Scientist: What surface of the target does this antibody Fv cover?

Colleague: A patch of strands and adjoining loops, rich in basic and aromatic side chains, on a DUF6431 domain-containing protein from Moorella. Every structure and outcome here is a computed prediction, not a laboratory measurement.

Scientist: The target is: MQLIFYTTVSPEEYCRQGKNFPFPKLDYCPNCRIKVPPQKHGFFDRNAITADFSGRILIRRYYCQYCHTTFSYLPSFCLPHFQYWLE

The starting design is: VH: EVQLVESGGGLVKPGGSLRLSCAASGFTVDDYYMHWVRQAPGKGLEWVSSIDRYDDDTYYADSVKGRFTISRDNSGNSLFLQMNSLRVEDTAVYYCARLNEREDSSGHYRYFDNWGQGTLVTVSS VL: QSVLTQTPSASGTPGQRVTISCSGSRSNIGYSDVYWFQQFPGAAPQLLIYRDDKRPSGVPARFSGSKSDTSASLAISGLRSEDEAHYYCAAWDGSRNAWVFGGGTKVTVL

The two are predicted to dock like this:
């Protein structure tokens, strides 16, 4: 399951900040809609290849203790018109 | 085959310090949420501290914040609790515990599956 | 002081059903999974129930958990002398950012 946050930050700058990226505050679960901030659930990494960037980006994950779902919190440059090569 | 063995307990005066260790075998300690839970003589269980497996975020009970520090060391496959400014009310058996996680088609499960045998800390004049 | 409230004791004769209650709030039992632990004298706690009502492998079916609103219950059916122990409930508290435990219930088999 995925949730997208809007950002104007480039993939290069996102990758450079890594775990220190200031992810927008998340106040609810996108699956069950409970208005309780979900718990951090680490990251997974993916290869990201664009015209101006090639590298691994970290995708923030969350866990909802109420409905037992995990979900990914993706930057908006990961919308369908961006292509990513997986390892 | 999973085992947790606590050590480092003993007698200490108020204001003193101790460092507890929890040696893990049968698994890699960095791959799991790890916890310290204590039990005062004749009393119930009290959560003390946790360290997550992802960001090394740490959590502390209000009663120990600023005095206790949880950490771990991959080279020795061990969990630690540094206890400073000890008080009489910190007297307890200290257990380390593992929180396991599994995922299937119905959801993401968390469960405590292993506890050590505990180590006694006595804070007394 | 325990955040979750348990009755201090419960008793029954062999074969009876004993129910242990655990009272919490919306920020803990009403939000997250309830765990139950069994502790024999001189031993470490052992997991009995997770995710409100699930038994790990090796836990007999006569132990059952349930949850309603901000309260949880553990039932022991077909009570046996080996069930004499302390029982603790626990949950994550989302407002405290902490694990919280009940004060424990001593079950006595008469």
């Amino acid at each position: 399951m995925q949730l997208i946050f809007y950002t104007t930050v480039s993939p290069e700058e996102y990758c450079r900040q890594g775990k220190n990226f200031p992810f927008p505050k998340l106040d609810y679960c996108p699956n069950c809609r409970i208005k309780v901030p979900p718990q951090k659930h680490g990251f997974f990494d993916r290869n990201a290849i664009t015209a101006d960037f090639s590298g691994r980006i970290l995708i923030r994950r969350y866990y909802c203790q109420y409905c037992h779902t995990t979900f990914s919190y993706l930057p908006s440059f990961c919308l369908p018109h961006f292509q990513y090569w997986l390892e | 085959e999973v085992q947790l063995v606590e050590s480092g307990g003993g007698l200490v005066k108020p204001g003193g310090s101790l460092r507890l260790s929890c040696a893990a075998s049968g698994f890699t300690v960095d791959d799991y949420y790890m916890h310290w839970v204590r039990q005062a003589p004749g009393k119930g269980l009290e959560w003390v501290s946790s360290i997550d497996r992802y960001d090394d975020d740490t959590y502390y009970a209000d009663s120990v914040k600023g005095r206790f520090t949880i950490s771990r060391d991959n080279s020795g496959n061990s969990l630690f609790l540094q206890m400073n400014s000890l008080r009489v009310e910190d007297t307890a058996v200290y257990y380390c515990a593992r929180l396991n996680e599994r995922e299937d088609s119905s959801g993401h499960y968390r469960y405590f599956d292993n506890w050590g045998q505990g180590t006694l800390v006595t804070v007394s004049s | 002081q325990s955040v979750l409230t348990q009755t201090p004791s419960a008793s029954g004769t062999p074969g009876q059903r004993v129910t242990i209650s655990c009272s919490g709030s919306r920020s803990n039992i009403g939000y997250s999974d309830v765990y139950w632990f069994q502790q024999f004298p001189g031993a470490a706690p052992q997991l009995l129930i997770y995710r409100d009502d699930k038994r790990p492998s090796g836990v007999p079916a006569r132990f059952s958990g349930s949850k309603s609103d901000t309260s949880a219950s553990l039932a022991i059916s077909g009570l046996r002398s080996e069930d004499e122990a302390h029982y603790y409930c626990a949950a994550w508290d989302g407002s405290r950012n902490a694990w919280v435990f009940g004060g424990g219930t001593k079950v006595t088999v008469l």

I number each chain sequentially, with H: for heavy, L: for light and no prefix for the target.

Take L:Arg51→His/L:Trp92→Tyr. The arginine has no stable contact, and the tryptophan rests against Gln65. Does recognition improve?

Colleague: Yes, predicted recognition improves, making this the parent, the best design so far and the base for further edits. L:Tyr92 still meets Gln65, and L:His51 grazes His68. Shedding positive charge near a basic target may help, but neither edit is isolated.

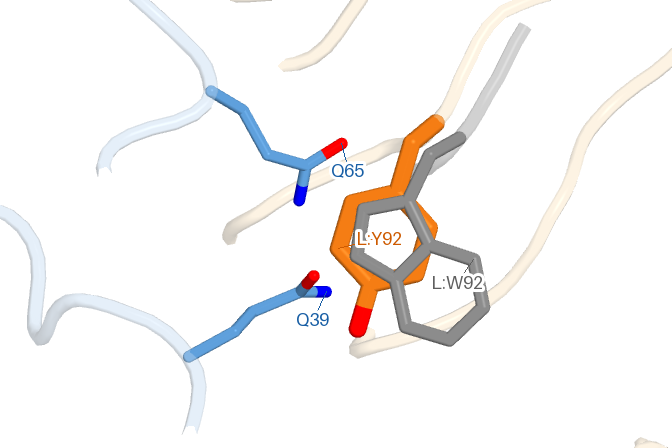
L:Trp92→Tyr beside Gln39 and Gln65, with the old side chain gray, the new one orange and target residues blue. Only one of the repeated predictions is pictured each time, with dashes for its possible hydrogen bonds; the description keeps to bonds found in a majority of the models.

Scientist: H:Tyr54 hydrogen-bonds to His41 and lies against it and Gly42. How does H:Tyr54→His stack up against the parent?

Colleague: Ahead in predicted binding, so it becomes the parent. The backbone of H:His54 bonds to Lys19, H:Tyr33 gains Gln39 and the Lys40 backbone, and H:Asp52 meets His41, which H:His108 leaves. The smaller ring probably lets its neighbors settle against this strand.

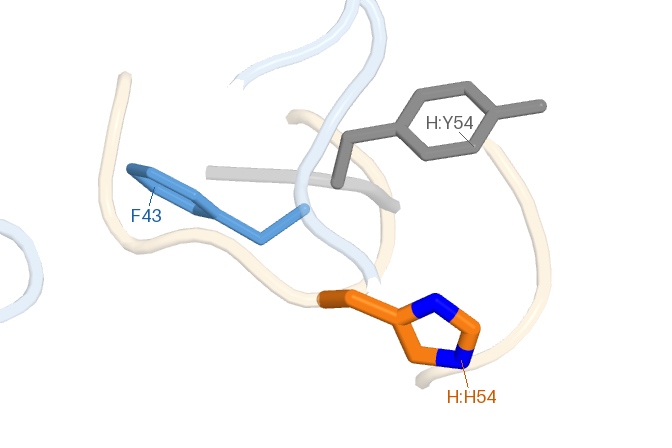
H:Tyr54→His near Phe43, with the old binder laid onto the new pose.

Scientist: H:Gly107 skims His68, while H:His108 contacts Tyr63 and Thr70 and uses its backbone to bond to Tyr63 and His68. Suppose H:Gly107→Arg/H:His108→Tyr were present. Would binding be poorer?

Colleague: Yes, the prediction is poorer. H:Tyr108 keeps those contacts, and H:Arg107 reaches His68 and the Cys67 backbone, but H:Asp57 loses its salt bridge to Arg60. The added bulk may shift the binder.

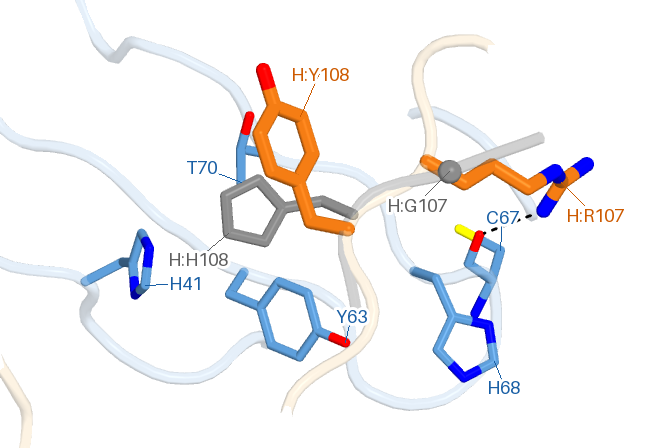
H:Gly107→Arg/H:His108→Tyr with His41, Tyr63, Cys67, His68 and Thr70.

Scientist: L:Ser32 brushes Gln65, and L:Gly94 brushes Val36. Is L:Ser32→Arg/L:Gly94→Asn a poorer binder than the parent?

Colleague: Yes, far poorer as modelled. L:Arg32 leans on Gln65 and L:Asn94 finds no steady partner. H:Asp52 loses His41, and both it and H:Asp57 lose Arg60, suggesting that these light-chain edits unseat the heavy chain.

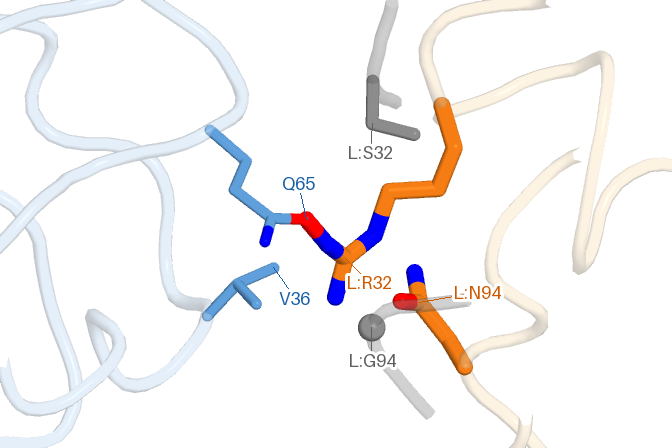
L:Ser32→Arg/L:Gly94→Asn with Val36 and Gln65.

Scientist: H:Tyr33 holds Gln39 and the Lys40 backbone, and H:Glu101 hydrogen-bonds to His41. Does H:Tyr33→Ser/H:Glu101→Leu improve recognition?

Colleague: No, predicted recognition is about the same, and the parent stays. H:Ser33 loses touch, and H:Asp52 lets go of His41, Gly42 and Arg60. H:Leu101 settles against Tyr63, a nonpolar contact that may compensate.

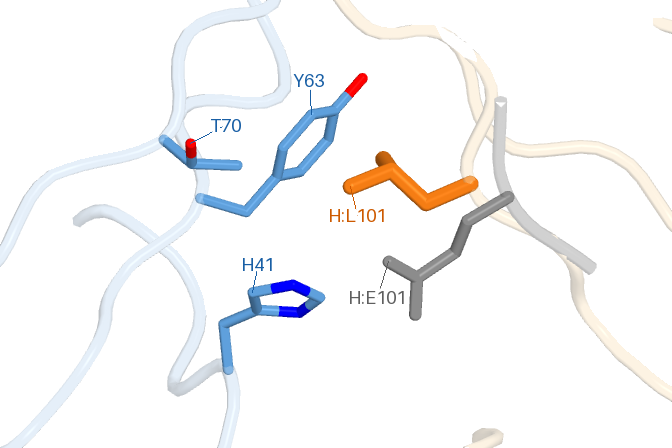
H:Glu101→Leu with His41, Tyr63 and Thr70.

Scientist: H:Arg53 lies against His41 and bonds to its backbone, close to the like charge of Arg61. How does H:Arg53→Lys compare?

Colleague: Roughly level in predicted binding, so it isn't kept. Lysine also contacts and hydrogen-bonds to His41, so either long basic side chain seems to serve.

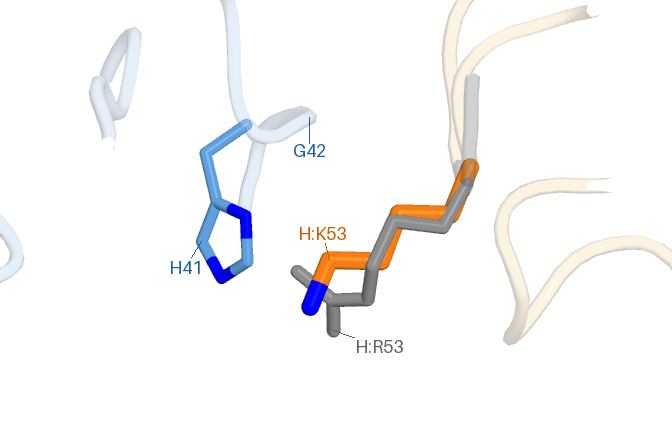
H:Arg53→Lys with His41 and Gly42.

Scientist: H:Asp55 touches Phe43 and forms a salt bridge with Arg60. With H:Asp55→His, would binding suffer?

Colleague: Yes, it is expected to weaken. The histidine reaches Lys19, Phe43, Asp45 and Leu58, but its position no longer pairs with Arg60. H:Asp52 also loses Arg60 and His41, and H:Tyr33 loses Gln39. The larger ring probably pulls the loop out of place.

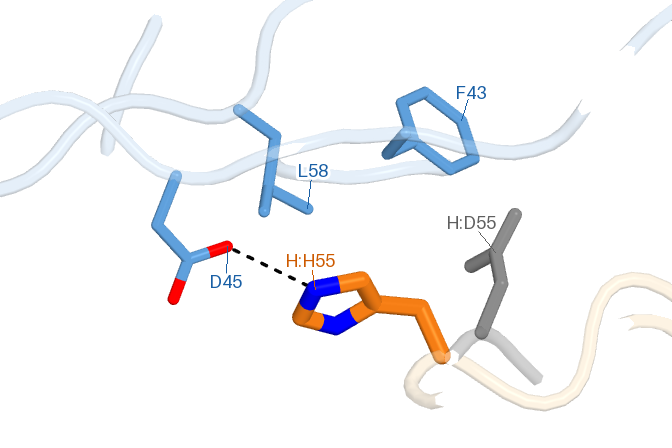
H:Asp55→His with Phe43, Asp45 and Leu58, the old binder laid onto the new pose.

Scientist: H:Tyr109 sits against His68, and L:Gly30 just reaches Tyr66. Is H:Tyr109→Lys/L:Gly30→Asp a poorer binder?

Colleague: Yes, far poorer by prediction, with no reliable placement on the target. Losing the ring beside His68 or the glycine's flexibility could each be responsible.

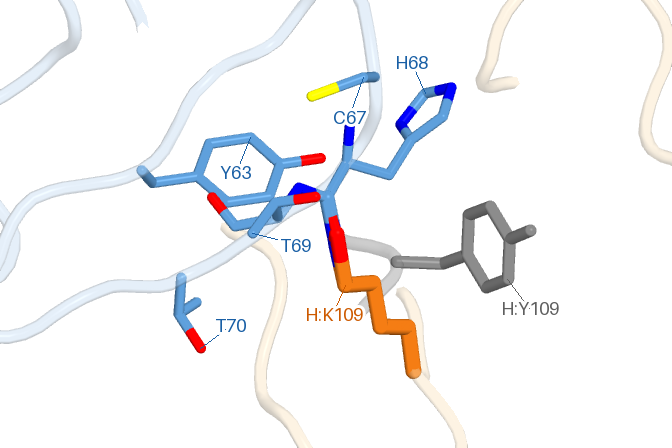
H:Tyr109→Lys with Tyr63, Cys67, His68, Thr69 and Thr70.

Scientist: H:Gly107 skims His68, while H:Arg110 hydrogen-bonds to Gln39 and Gln65 and lies along Tyr63. Does H:Gly107→His/H:Arg110→Ser improve recognition?

Colleague: No, predicted recognition worsens sharply, and the binding orientation becomes uncertain. Serine is probably too short to link those glutamines, though this pair can't apportion the blame.

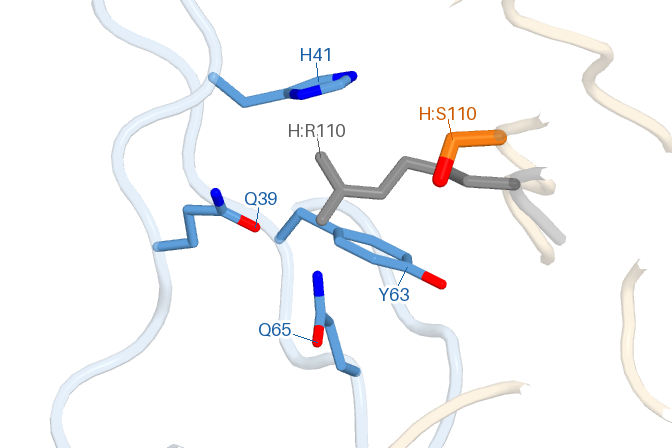
H:Arg110→Ser with Gln39, His41, Tyr63 and Gln65.

Scientist: L:Ser32 only brushes Gln65. Where does L:Ser32→Tyr stand against the parent?

Colleague: Behind it in the predictions. The ring meets Gln65 and H:His54 gains Gly42, but H:Asp52 loses His41 and Gly42, and H:Asp57 loses Arg60. As in the design with arginine here, bulk seems to cost contacts across the interface.

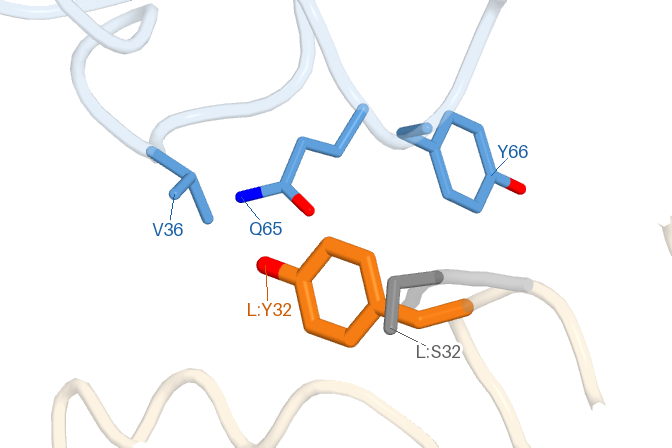
L:Ser32→Tyr with Val36, Gln65 and Tyr66.

Scientist: H:Tyr33 holds Gln39 and the Lys40 backbone, and L:Tyr92 touches Gln65. Suppose we have H:Tyr33→His/L:Tyr92→Phe. Would binding be poorer?

Colleague: Yes, computed binding is poorer. L:Phe92 touches both glutamines, and H:His54 and H:His108 gain His41, but H:His33 has no lasting contact and H:Asp52 loses His41, Gly42 and Arg60. Histidine may lack the reach needed here.

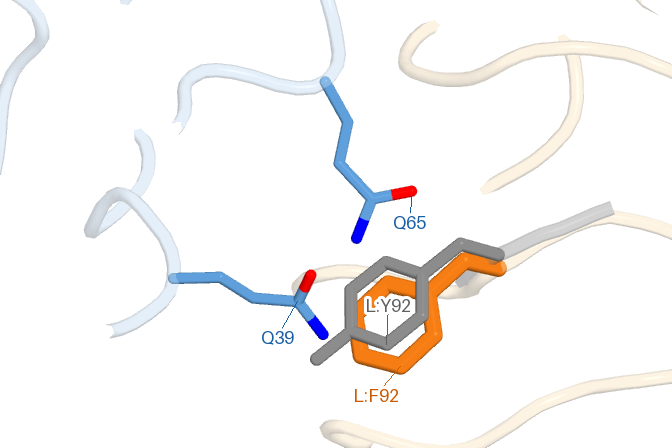
L:Tyr92→Phe with Gln39 and Gln65.

Scientist: H:Tyr33→Phe removes just the hydroxyl from that residue bonded to Lys40. Is this a poorer binder?

Colleague: Yes, it is predicted to be. The bond disappears, the ring only grazes Gln39, H:Asp52 loses His41 and Arg60, and H:Glu101 loses its bond to His41. The hydroxyl likely steadies this region, although the serine design with H:Leu101 managed without the bond.

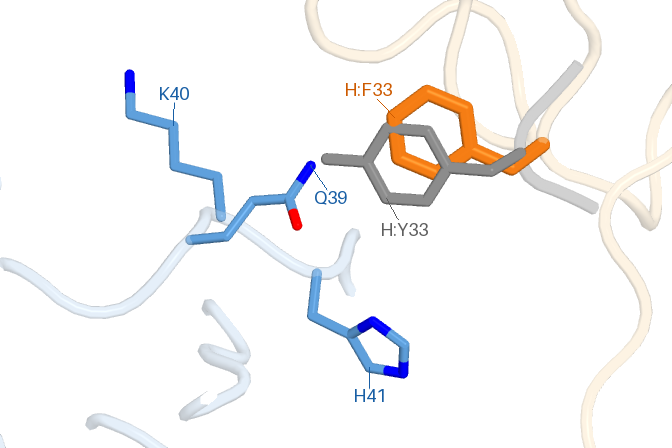
H:Tyr33→Phe with Gln39, Lys40 and His41.

Scientist: Does H:Arg110→Ser alone, at the residue spanning Gln39, Gln65 and Tyr63, improve recognition?

Colleague: No, modelled recognition is far worse, with no trustworthy pose. This edit is thus enough to do the damage, presumably because arginine both donates hydrogen bonds to the amides and lies against the aromatic ring.

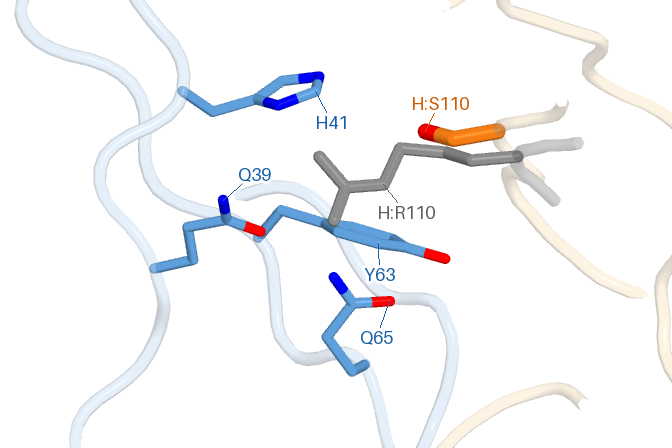
H:Arg110→Ser with Gln39, His41, Tyr63 and Gln65.

Scientist: H:Arg53 engages His41, and L:Asp33 touches and hydrogen-bonds to His68. How does H:Arg53→Asn/L:Asp33→Tyr stack up?

Colleague: Far behind in predicted binding, without a dependable docked arrangement. Asparagine may fall short of His41, or tyrosine may crowd His68; the two effects can't be separated.

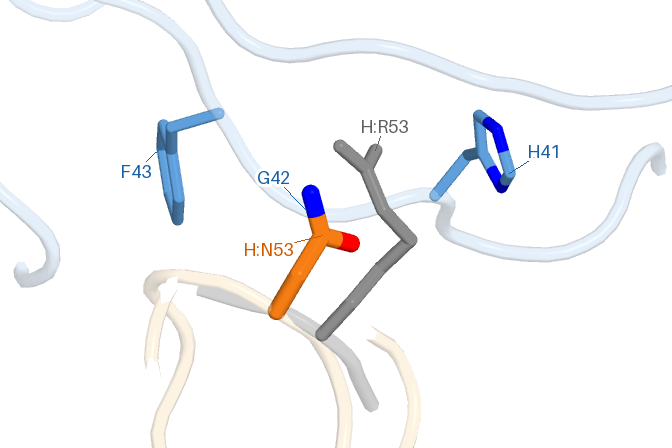
H:Arg53→Asn with His41, Gly42 and Phe43.

Scientist: H:Arg53 contacts His41, and H:Asp57 forms salt bridges with Lys40 and Arg60. Would H:Arg53→Lys/H:Asp57→Glu make a poorer binder?

Colleague: No, a better one by prediction, and it becomes the parent. H:Lys53 holds His41 and lies near Arg61, while H:Glu57 keeps Lys40 but gives up Arg60. Lysine alone was level, which points to the glutamate or the combination. The contacts don't explain the gain.

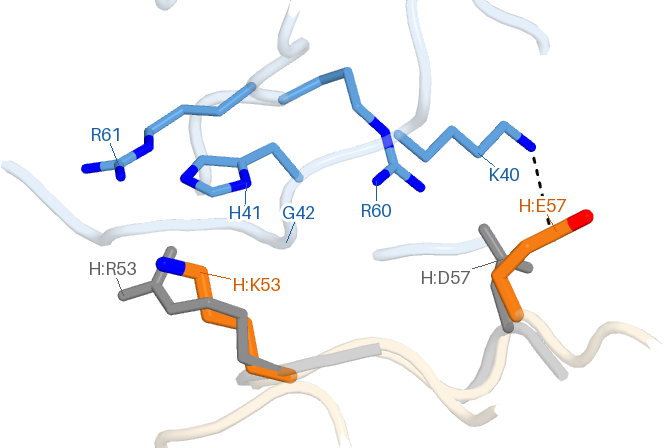
H:Arg53→Lys/H:Asp57→Glu with Lys40, His41, Gly42, Arg60 and Arg61.

Scientist: H:His54 bonds to Lys19 through its own backbone and also to the Phe43 backbone, while H:Tyr59 grazes Gln39 and Lys40. Is H:His54→Val/H:Tyr59→Val a poorer binder?

Colleague: Yes, poorer as computed. H:Val54 keeps Lys19 but loses Phe43, and H:Val59 has no steady contact. Valine's side chain can't hydrogen-bond, which may account for part of the drop.

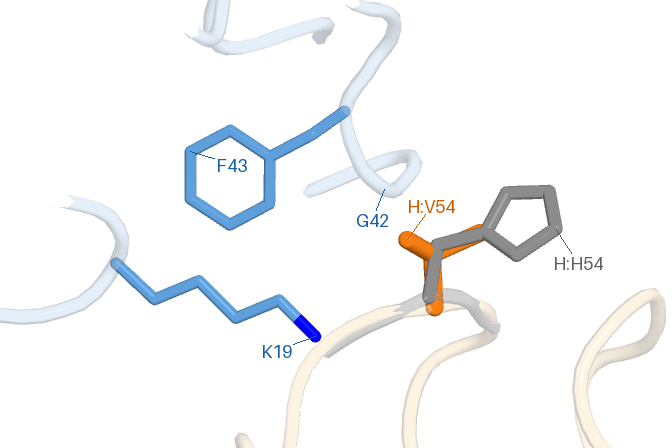
H:His54→Val with Lys19, Gly42 and Phe43.

Scientist: H:Asp52 contacts His41, the Gly42 backbone and Arg60, and H:Asp55 contacts Phe43 and Arg60. Does H:Asp52→Glu/H:Asp55→Ser improve recognition?

Colleague: Yes, predicted recognition improves, and both edits are kept. H:Glu52 retains Arg60, touches Lys40 and bonds to the backbones of His41 and Gly42. H:Ser55 keeps only Phe43, while H:Tyr33, H:Lys53 and H:His54 gain contact with Lys40 or Gly42. A longer acid with a small neighbor probably fits the strand more closely.

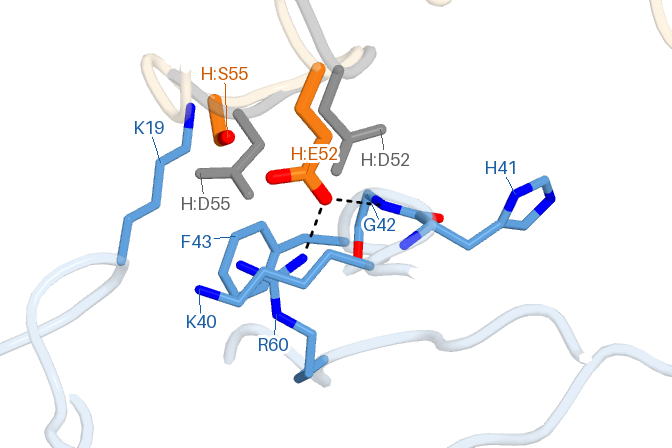
H:Asp52→Glu/H:Asp55→Ser with Lys19, Lys40, His41, Gly42, Phe43 and Arg60.

Scientist: Which design is best overall?

Colleague: That one, with a confidently modelled interface and far better predicted binding than the start. It carries H:Asp52→Glu/H:Arg53→Lys/H:Tyr54→His/H:Asp55→Ser/H:Asp57→Glu/L:Arg51→His/L:Trp92→Tyr.

Its sequence is: VH: EVQLVESGGGLVKPGGSLRLSCAASGFTVDDYYMHWVRQAPGKGLEWVSSIEKHSDETYYADSVKGRFTISRDNSGNSLFLQMNSLRVEDTAVYYCARLNEREDSSGHYRYFDNWGQGTLVTVSS VL: QSVLTQTPSASGTPGQRVTISCSGSRSNIGYSDVYWFQQFPGAAPQLLIYHDDKRPSGVPARFSGSKSDTSASLAISGLRSEDEAHYYCAAYDGSRNAWVFGGGTKVTVL

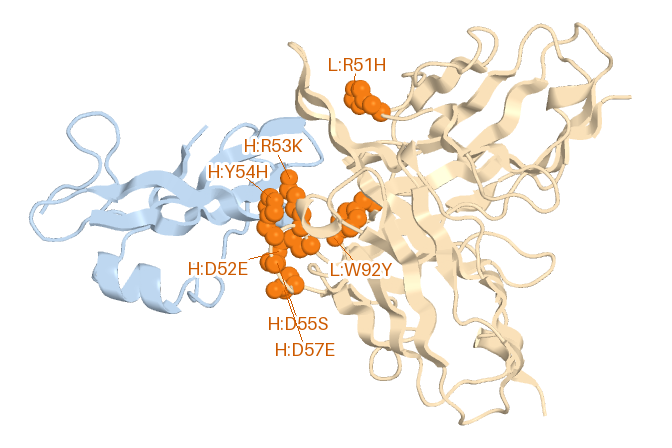
The final complex, with the target pale blue, the binder pale orange and side chains that differ from the start as orange spheres.

Scientist: So what does this target want from a binder?

Colleague: Along the strand from Gln39 to Phe43, the predictions favor polar side chains, several bonding to its backbone: H:Tyr33 with its hydroxyl, a long basic residue at H:53, histidine at H:54, and glutamates at H:52 and H:57 facing Arg60 and Lys40. Position H:55 can do without charge when it is small and accompanied by H:Glu52.

They also favor keeping H:Arg110 across Gln39, Tyr63 and Gln65. In the final model, the H:His108 backbone, the H:Tyr109 ring and hydrogen bonds from L:Asp33 and L:His51 hold His68, while L:Tyr31 covers Ile34, Val36, Gln65 and Tyr66, and L:Tyr92 flanks Gln65.

They disfavor shortening H:Arg110 and adding bulk at L:32, H:55 or, on paired edits only, H:107. A new local contact often seems a poor trade for loosening the hold on His41, Gly42 and Arg60.